# Binder contacts along the helix and strands of a Providencia fimbrial protein

A phenylalanine, set beside an arginine on a helix, marks one part of the site studied here on a fimbrial protein from Providencia stuartii. The rest consists of strands and loops that mix charged and nonpolar side chains.

The target sequence is: MYYLTIPFGIGSYYDLGVTPTKSLYRFTRTSGILITFELKDCDTSLGTTVKASFSGSTNNEGLLRFAPGSEAKGAGIGLEYLDGRPISIDGKSNYSVQLVDGDMLIRLKAYVQGEREALANKSLVAGDFNAIMTYALSYE

The starting design, a 91-residue minibinder, is: GKLKVYNEEIEYEIPPDNSKDKEAILKEIAEFLKKRVKEKYGIDEDVKSYYLMEGGYRGVVIFENLVVFADVFIDKDDEPIVLIDLMIIEE

A model of the two together, with the target as the first chain:
Amino acid sequence: MYYLTIPFGIGSYYDLGVTPTKSLYRFTRTSGILITFELKDCDTSLGTTVKASFSGSTNNEGLLRFAPGSEAKGAGIGLEYLDGRPISIDGKSNYSVQLVDGDMLIRLKAYVQGEREALANKSLVAGDFNAIMTYALSYE
Amino acid sequence: GKLKVYNEEIEYEIPPDNSKDKEAILKEIAEFLKKRVKEKYGIDEDVKSYYLMEGGYRGVVIFENLVVFADVFIDKDDEPIVLIDLMIIEE
């Protein structure tokens, strides 16, 4: 009935905590956790905007799939801005932030969402999971 | 600066006369959260906006300056209790 999390992201580990299957059946998704990426030694002479794109193995709903070897089934991971606007995991530049000199943080939320079919059929499988997502940055 | 993140889960009871009006639920919750955040966390900010997400059973409440956020999960059977997940990000 619980999901346990292990590494998520490039060079960073984010613990998504425990997600009860009952919560997914009742509310479809979790609220999510704050994900931060620290950008070090930024230089505004390289550009004024940083764009980030996110990619990984996604299901038909655009949710990041759990990695092979995961015990949990029937859910995936979504990304969004802190205000709830969606961030696609499709390799496009969907996140944008004004560059500042020095160190800065990129902030977003990662959440667990039950897949429509698994929720409808009550076929979620509880267990440990992990997922891998990559990101790419570009200066503009 | 150091990032400080506070998370709080709140079960909130809705008066029965509002239990089926999701926009009224969000408005009431936005006012409740303004008071809660000021009293418990010392943050005196106004709610910038609140709105229902697609599907109509999840709302979002956003404060000015984007340091306080809440998800409001509304029961699909219109039970008079909602779940609020509050996140506060400082510094």
């Amino acid at each position: 009935m619980y999901y346990l999390t292990i590494p998520f992201g490039i060079g960073s580990y984010y613990d998504l905590g425990v997600t009860p299957t009952k919560s997914l059946y009742r509310f479809t998704r979790t609220s999510g956790i704050l994900i931060t990426f620290e950008l070090k030694d930024c230089d505004t002479s390289l550009g004024t905007t940083v764009k980030a794109s996110f990619s990984g193995s996604t299901n038909n709903e655009g949710l990041l799939r759990f990695a092979p070897g995961s015990e949990a089934k029937g859910a995936g991971i979504g990304l969004e801005y802190l205000d709830g606007r969606p961030i696609s995991i499709d390799g496009k530049s969907n996140y944008s932030v004004q560059l500042v000199d020095g160190d800065m943080l990129i902030r977003l939320k990662a959440y667990v969402q039950g897949e429509r079919e698994a929720l409808a059929n009550k076929s979620l499988v509880a267990g440990d999971f992990n997922a891998i997502m990559t990101y790419a940055l570009s200066y503009e | 600066g150091k990032l400080k993140v506070y998370n709080e889960e709140i079960e909130y009871e809705i008066p029965p006369d509002n239990s089926k009006d999701k926009e009224a639920i969000l408005k009431e919750i936005a006012e409740f959260l303004k008071k809660r955040v000021k009293e418990k966390y010392g943050i005196d900010e106004d709610v910038k906006s609140y709105y229902l997400m697609e599907g109509g059973y999840r709302g979002v409440v956003i404060f000015e300056n984007l340091v306080v956020f809440a998800d409001v999960f509304i029961d699909k059977d219109d039970e008079p209790i909602v779940l609020i997940d509050l996140m506060i990000i400082e510094e």

All structures and outcomes here come from computation, and none has been checked at the bench. Each round applies one or more swaps to the parent, meaning the best design so far.

## The target helix and the surface around D83

Round 1 makes L83D on the binder's fifth strand, where leucine rests against target F27. With this swap, predicted binding goes down. The aspartate still reaches F27, but a carboxylate is probably a poor partner for an aromatic face.

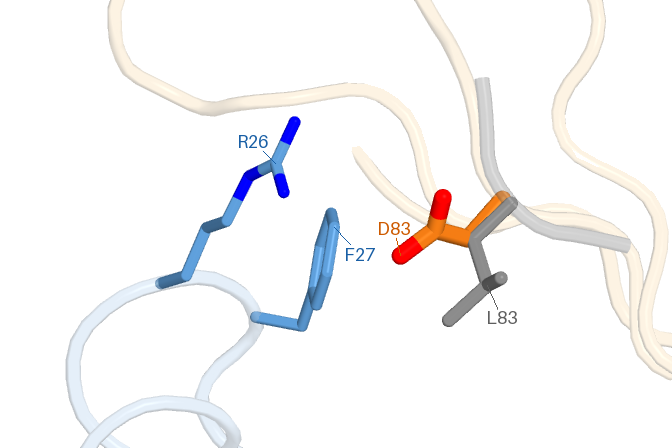
Binder swap L83D beside target R26 and F27, with the old side chain gray, the new one orange and target residues blue. Only one of the repeated predictions is pictured each time, with dashes for its possible hydrogen bonds; only those that persist from model to model count as bonds in the text.

Round 2 combines M53G, R58S, F69H and D75N. Binder M53 lies against target G84 and F69 against target L82, while R58 and D75 form salt bridges with target E80 and R26. The set appears strongly unfavorable to predicted binding. Glycine and serine lose contact, histidine hydrogen-bonds to target K109, and asparagine meets target F27. Although binder E79 picks up R26, the lost packing and E80 bridge may outweigh these replacements.

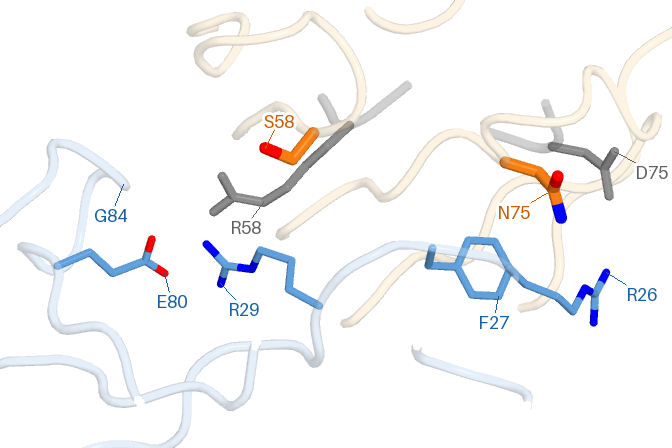
Binder swaps R58S and D75N near target R26, F27, R29 and E80.

Round 3 brings E9R, Y51N, M53F and F69I. Binder E9 has no steady partner, Y51 hydrogen-bonds to the backbone of target D83, and M53 and F69 cover target G84 and L82. Modeling suggests that the binder gains affinity, and this variant becomes the parent. Asparagine keeps the hydrogen bond, isoleucine keeps L82, and arginine grazes target S23. Binder F53 spans target G84 and R85, while V60 and M87 gain target D83 and I33. A flat ring plausibly suits the open surface at a glycine, though no swap is isolated.

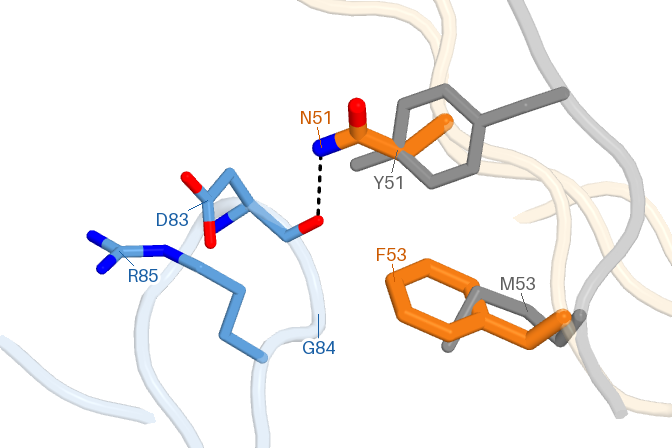
Binder swaps M53F and Y51N near target D83, G84 and R85.

Round 4 makes I62V on the third strand, where isoleucine sits against target D83. The swap is predicted to give a better binder and is carried forward. Valine holds the same contact, while binder M87 moves from target I33 to L34, displacing binder V5. The shorter side chain may let the surfaces settle together more comfortably.

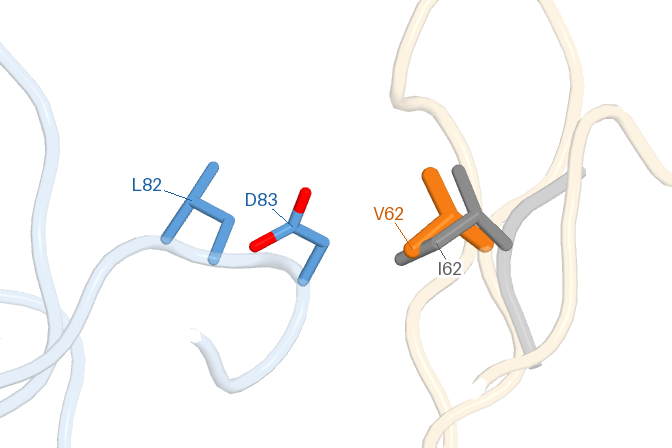
Binder swap I62V beside target L82 and D83.

## The binder's helix and the face of its sheet

Round 5 introduces R36Y on the binder's helix, where arginine has no lasting target contact. Computed affinity stays about level, so the parent stands. Tyrosine finds no partner either, and a new contact between binder L66 and target L82 brings no evident benefit.

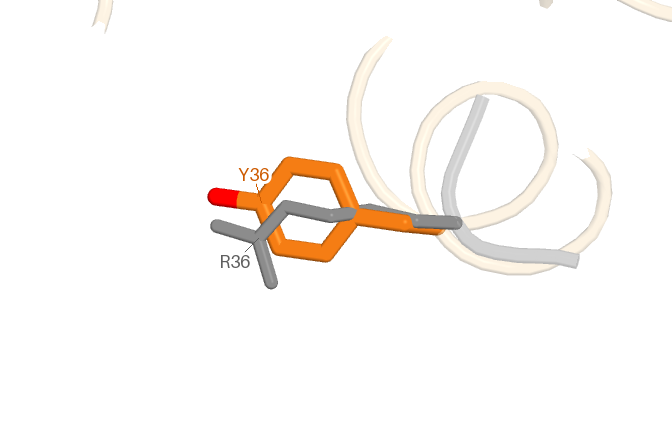
Binder swap R36Y, with no target residue near enough to draw.

Round 6 joins R58I, V62L, K76E and E91D. Binder R58 pairs with target E80 and leans on R29, V62 meets target D83, K76 brushes target T28, and E91 pairs with target R107. The variant is expected to hold the target more loosely than the parent does. Binder I58 and E76 lose contact, L62 only skims D83, and D91 keeps its bridge. New contacts with target R29 and G32 apparently cannot make up for losses that include the E80 bridge.

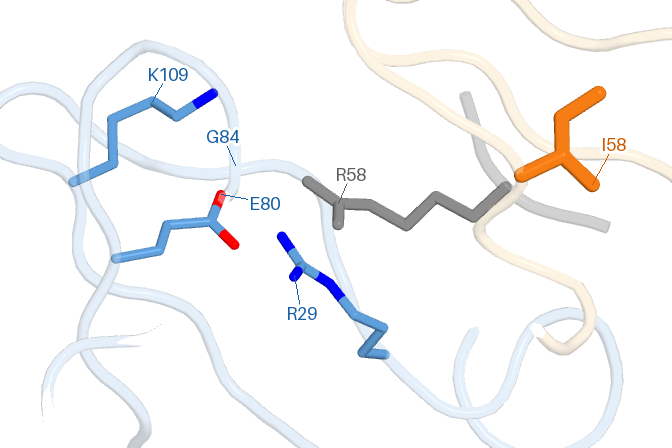
Binder swap R58I near target R29, E80, G84 and K109.

Round 7 applies Y50E, V67D and L83F. Of the original binder residues, only L83 steadily touches the target, at F27. Predicted binding goes up, and all three swaps enter the parent. The new acids make no steady contact, whereas binder F83 covers both target R26 and F27. A ring can pack against arginine as well as another ring, making it the likeliest contributor, although it is not tried alone.

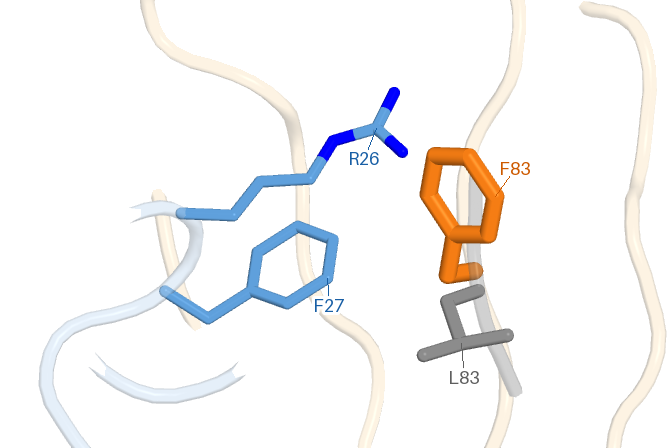
Binder swap L83F beside target R26 and F27.

## The target strands and the L82 loop

Round 8 makes F53N, E54V and I89K. Binder F53 covers target G84 and R85, E54 grazes target R29, and I89 rests on target L34. In the model, the combination is highly unfavorable to binding. Asparagine and valine lose contact, binder R58 slips off R29, and lysine sits near the positive target R107. Lost nonpolar packing and added repulsion are both plausible causes.

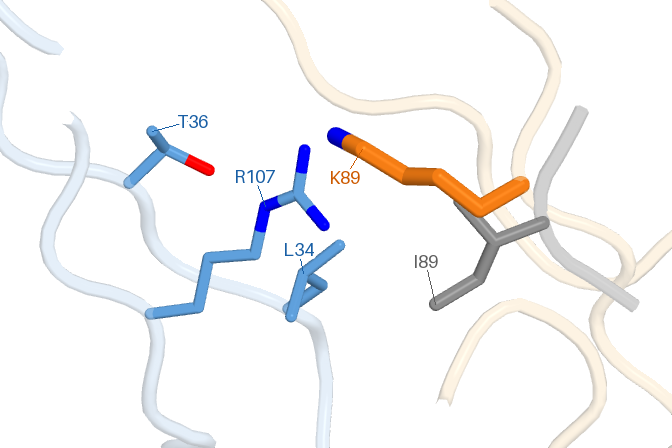
Binder swap I89K near target L34, T36 and R107.

Round 9 combines S19E, N51E, L66N and I69V. Binder S19 has no steady partner, N51 bonds to the target D83 backbone, L66 brushes target R107, and I69 meets target L82. Modeling suggests that the binder roughly retains its affinity, and the parent is kept. Binder E19 stays clear, while E51, N66 and V69 touch the target only lightly. The backbone hydrogen bond and close L82 packing therefore seem dispensable in this combination.

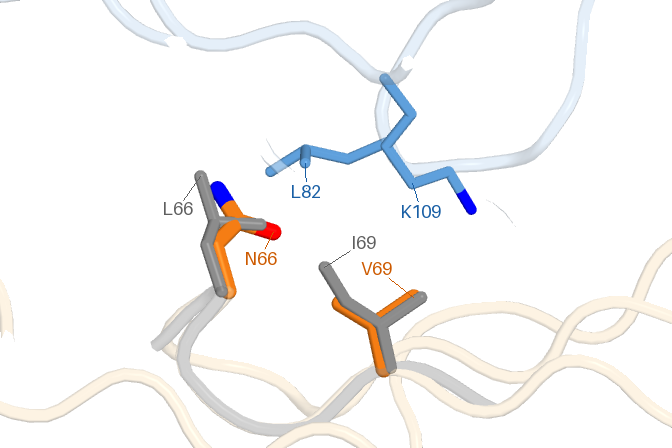
Binder swaps I69V and L66N near target L82 and K109.

Round 10 brings R58K, M87F and E91D, at binder positions that engage target E80 and R29, L34, and R107 respectively. The predicted result is a much poorer binder. Both salt bridges survive, but lysine no longer packs against R29, and phenylalanine trades L34 for target S31. Preserving charge is evidently not enough, perhaps because side-chain reach and shape also matter.

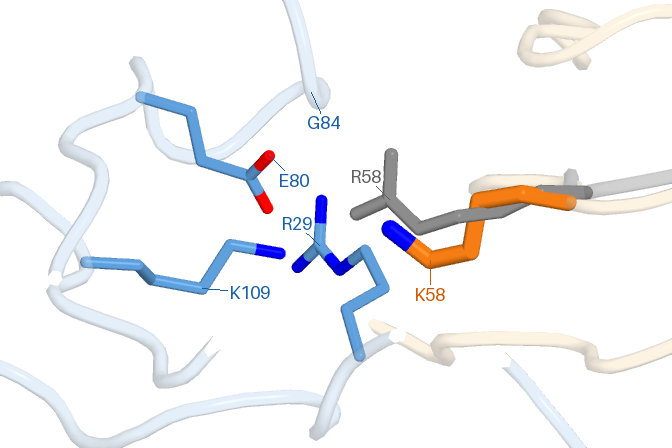
Binder swap R58K near target R29, E80, G84 and K109.

Round 11 applies D71Y, F83D and I89W. Binder D71 touches target S31 and pairs with K109, F83 covers target R26 and F27, and I89 meets target L34. These swaps sharply lower computed affinity. Tyrosine packs on K109 and bonds to the target L82 backbone, aspartate keeps only F27, and tryptophan leaves L34 for L82. New backbone hydrogen bonds appear elsewhere, but they probably cannot repay the lost salt bridge and nonpolar cover.

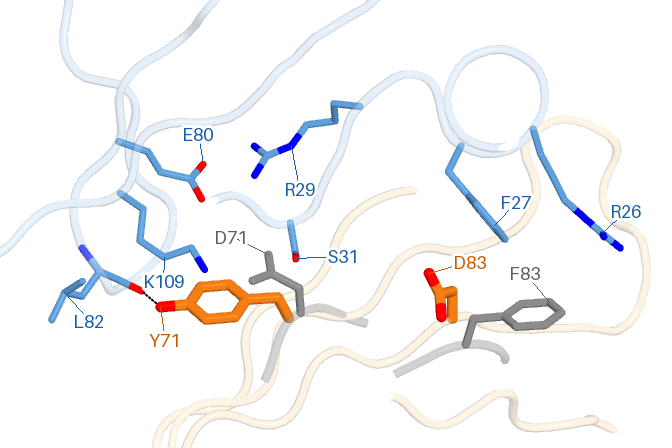
Binder swaps D71Y and F83D among target R26, F27, S31, L82 and K109.

## The periphery and the charges around E80

Round 12 makes E23K and R36Y on the binder's helix and I88V on its fifth strand, all at positions without steady target contact. The variant is expected to hold on about as tightly as the parent, which stays in place. The new residues also miss the target, which likely explains why even a charge reversal is tolerated.

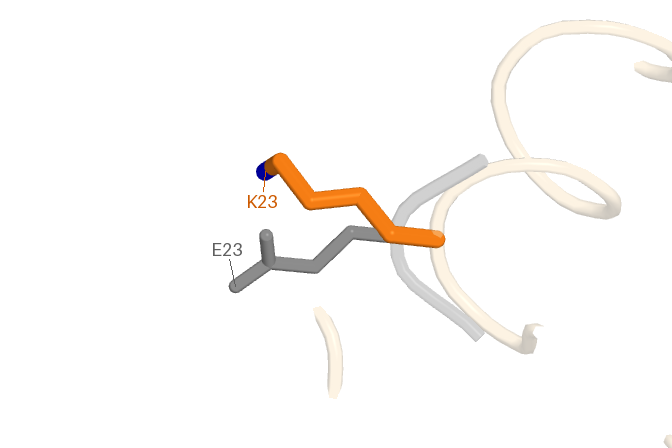
Binder swap E23K, with no target residue within drawing range.

Round 13 joins L3F, N51T, R58W and D71E. Binder L3 lies against target L105, N51 bonds to the target D83 backbone, and R58 and D71 pair with target E80 and K109. Predicted binding falls steeply. The model cannot place this variant reliably, so its contacts are unknown. Disturbing both neighboring salt bridges is one possible cause.

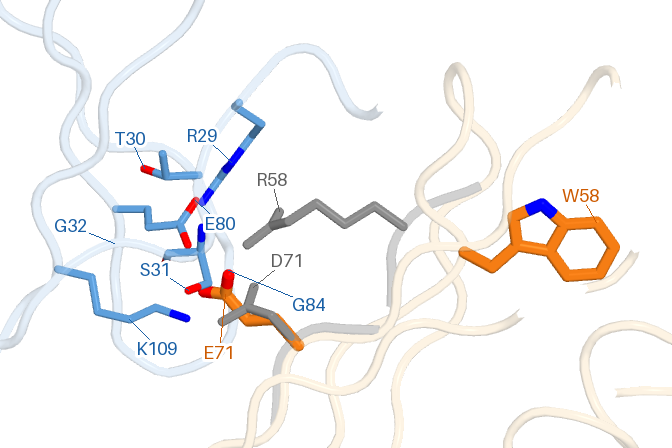
Binder swaps D71E and R58W, overlaid on the parent's pose, near target R29, S31, E80 and K109.

Round 14 combines E54K, R58K and D85I. Binder E54 skims target R29, R58 engages R29 and E80, and D85 hydrogen-bonds to target S31. The set appears unfavorable to predicted binding. Binder K54 makes no steady contact, K58 keeps the arginine's partners, and I85 touches S31 without a hydrogen bond. Leaving that serine without its polar partner may be costly, as may removing acids near a basic surface.

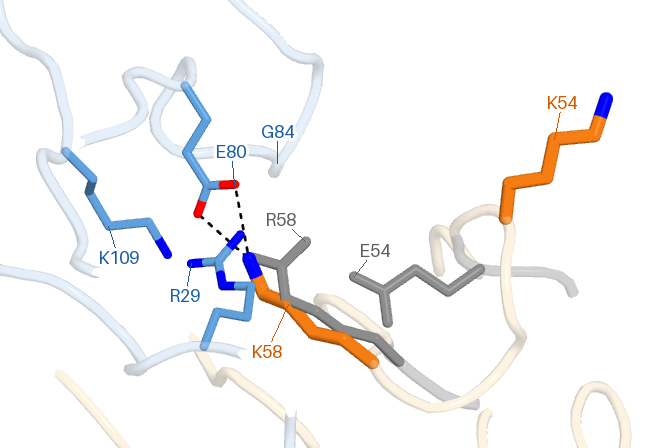
Binder swaps R58K and E54K near target R29, E80 and K109.

Round 15 brings V60N, D71S, F73Q and E91D. Binder V60 meets target D83, D71 and E91 pair with target K109 and R107, and F73 lies on target F27 and S31. Modeling suggests a large loss of affinity. Binder N60 and D91 keep their partners, and Q73 touches F27 and bonds to the target R29 backbone, but S71 retains only S31. The missing K109 bridge and aromatic ring are likely contributors.

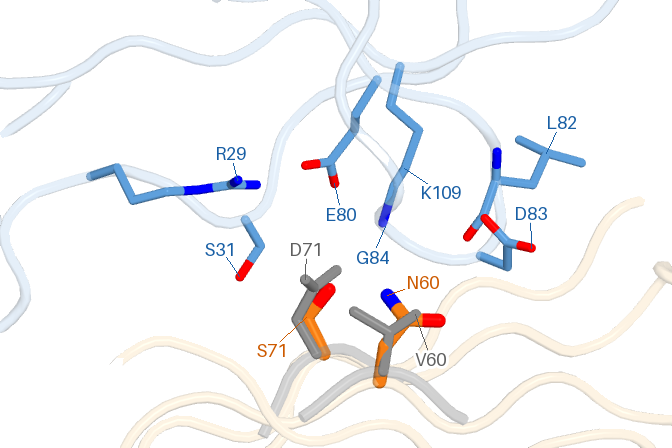
Binder swaps D71S and V60N near target S31, E80, D83 and K109.

Round 16 makes E54Y in a binder loop, where glutamate just reaches target R29. The binder is predicted to be essentially unchanged, and the swap is not adopted. Tyrosine packs against target R29 and Q113 and hydrogen-bonds to the latter. These added contacts do not explain the flat result.

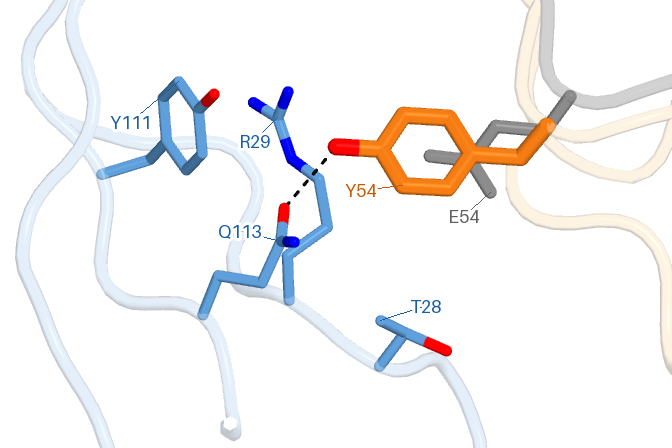
Binder swap E54Y near target T28, R29, Y111 and Q113.

Round 17 applies L3K, R58L, L66F and I69K. Binder L3 and I69 rest on target L105 and L82, R58 pairs with target E80, and L66 grazes target R107. The swaps greatly lower predicted affinity, and no trustworthy bound arrangement emerges. Placing lysines against leucines while removing the E80 bridge could account for this.

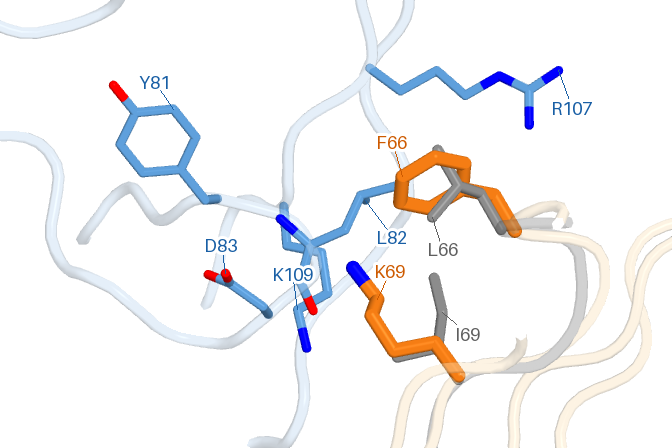
Binder swaps I69K and L66F, overlaid on the parent's pose, near target L82, R107 and K109.

## The interface as a whole

The best design is the round 7 variant, carrying E9R, Y50E, Y51N, M53F, I62V, V67D, F69I and L83F. It is predicted to bind far better than the start, with a confidently modeled interface.

Its sequence is: GKLKVYNERIEYEIPPDNSKDKEAILKEIAEFLKKRVKEKYGIDEDVKSENLFEGGYRGVVVFENLDVIADVFIDKDDEPIVFIDLMIIEE

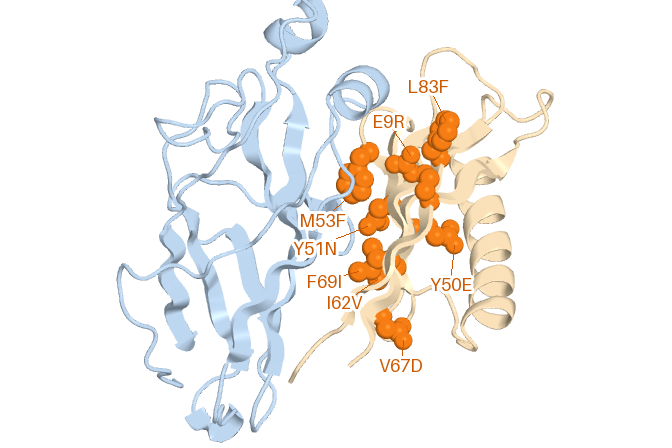
The final complex, with the target pale blue, the binder pale orange and side chains that differ from the start as orange spheres.

The predictions favor aromatic rings at binder positions 73 and 83 against the target helix, and at 53 over target G84 and R85. They favor valine at 62 beside target D83, with nonpolar residues at 3 for target L105, at 69 for L82, and at 87 and 89 for L34.

Among polar contacts, they favor keeping binder R58 opposite target E80, D71 opposite K109 and D85 beside S31, with acids at 75 and 91 facing target R26 and R107. Every variant that replaces R58 or D71 fares worse, though always alongside other swaps.

The clearest thing to avoid is aspartate at binder position 83. Grouped swaps also argue against small residues at 53, lysine at 89 near target R107, and bulky rings at 87 or 89 that abandon target L34. Changes on the binder's helix, or extra contacts from position 54, offer little predicted gain.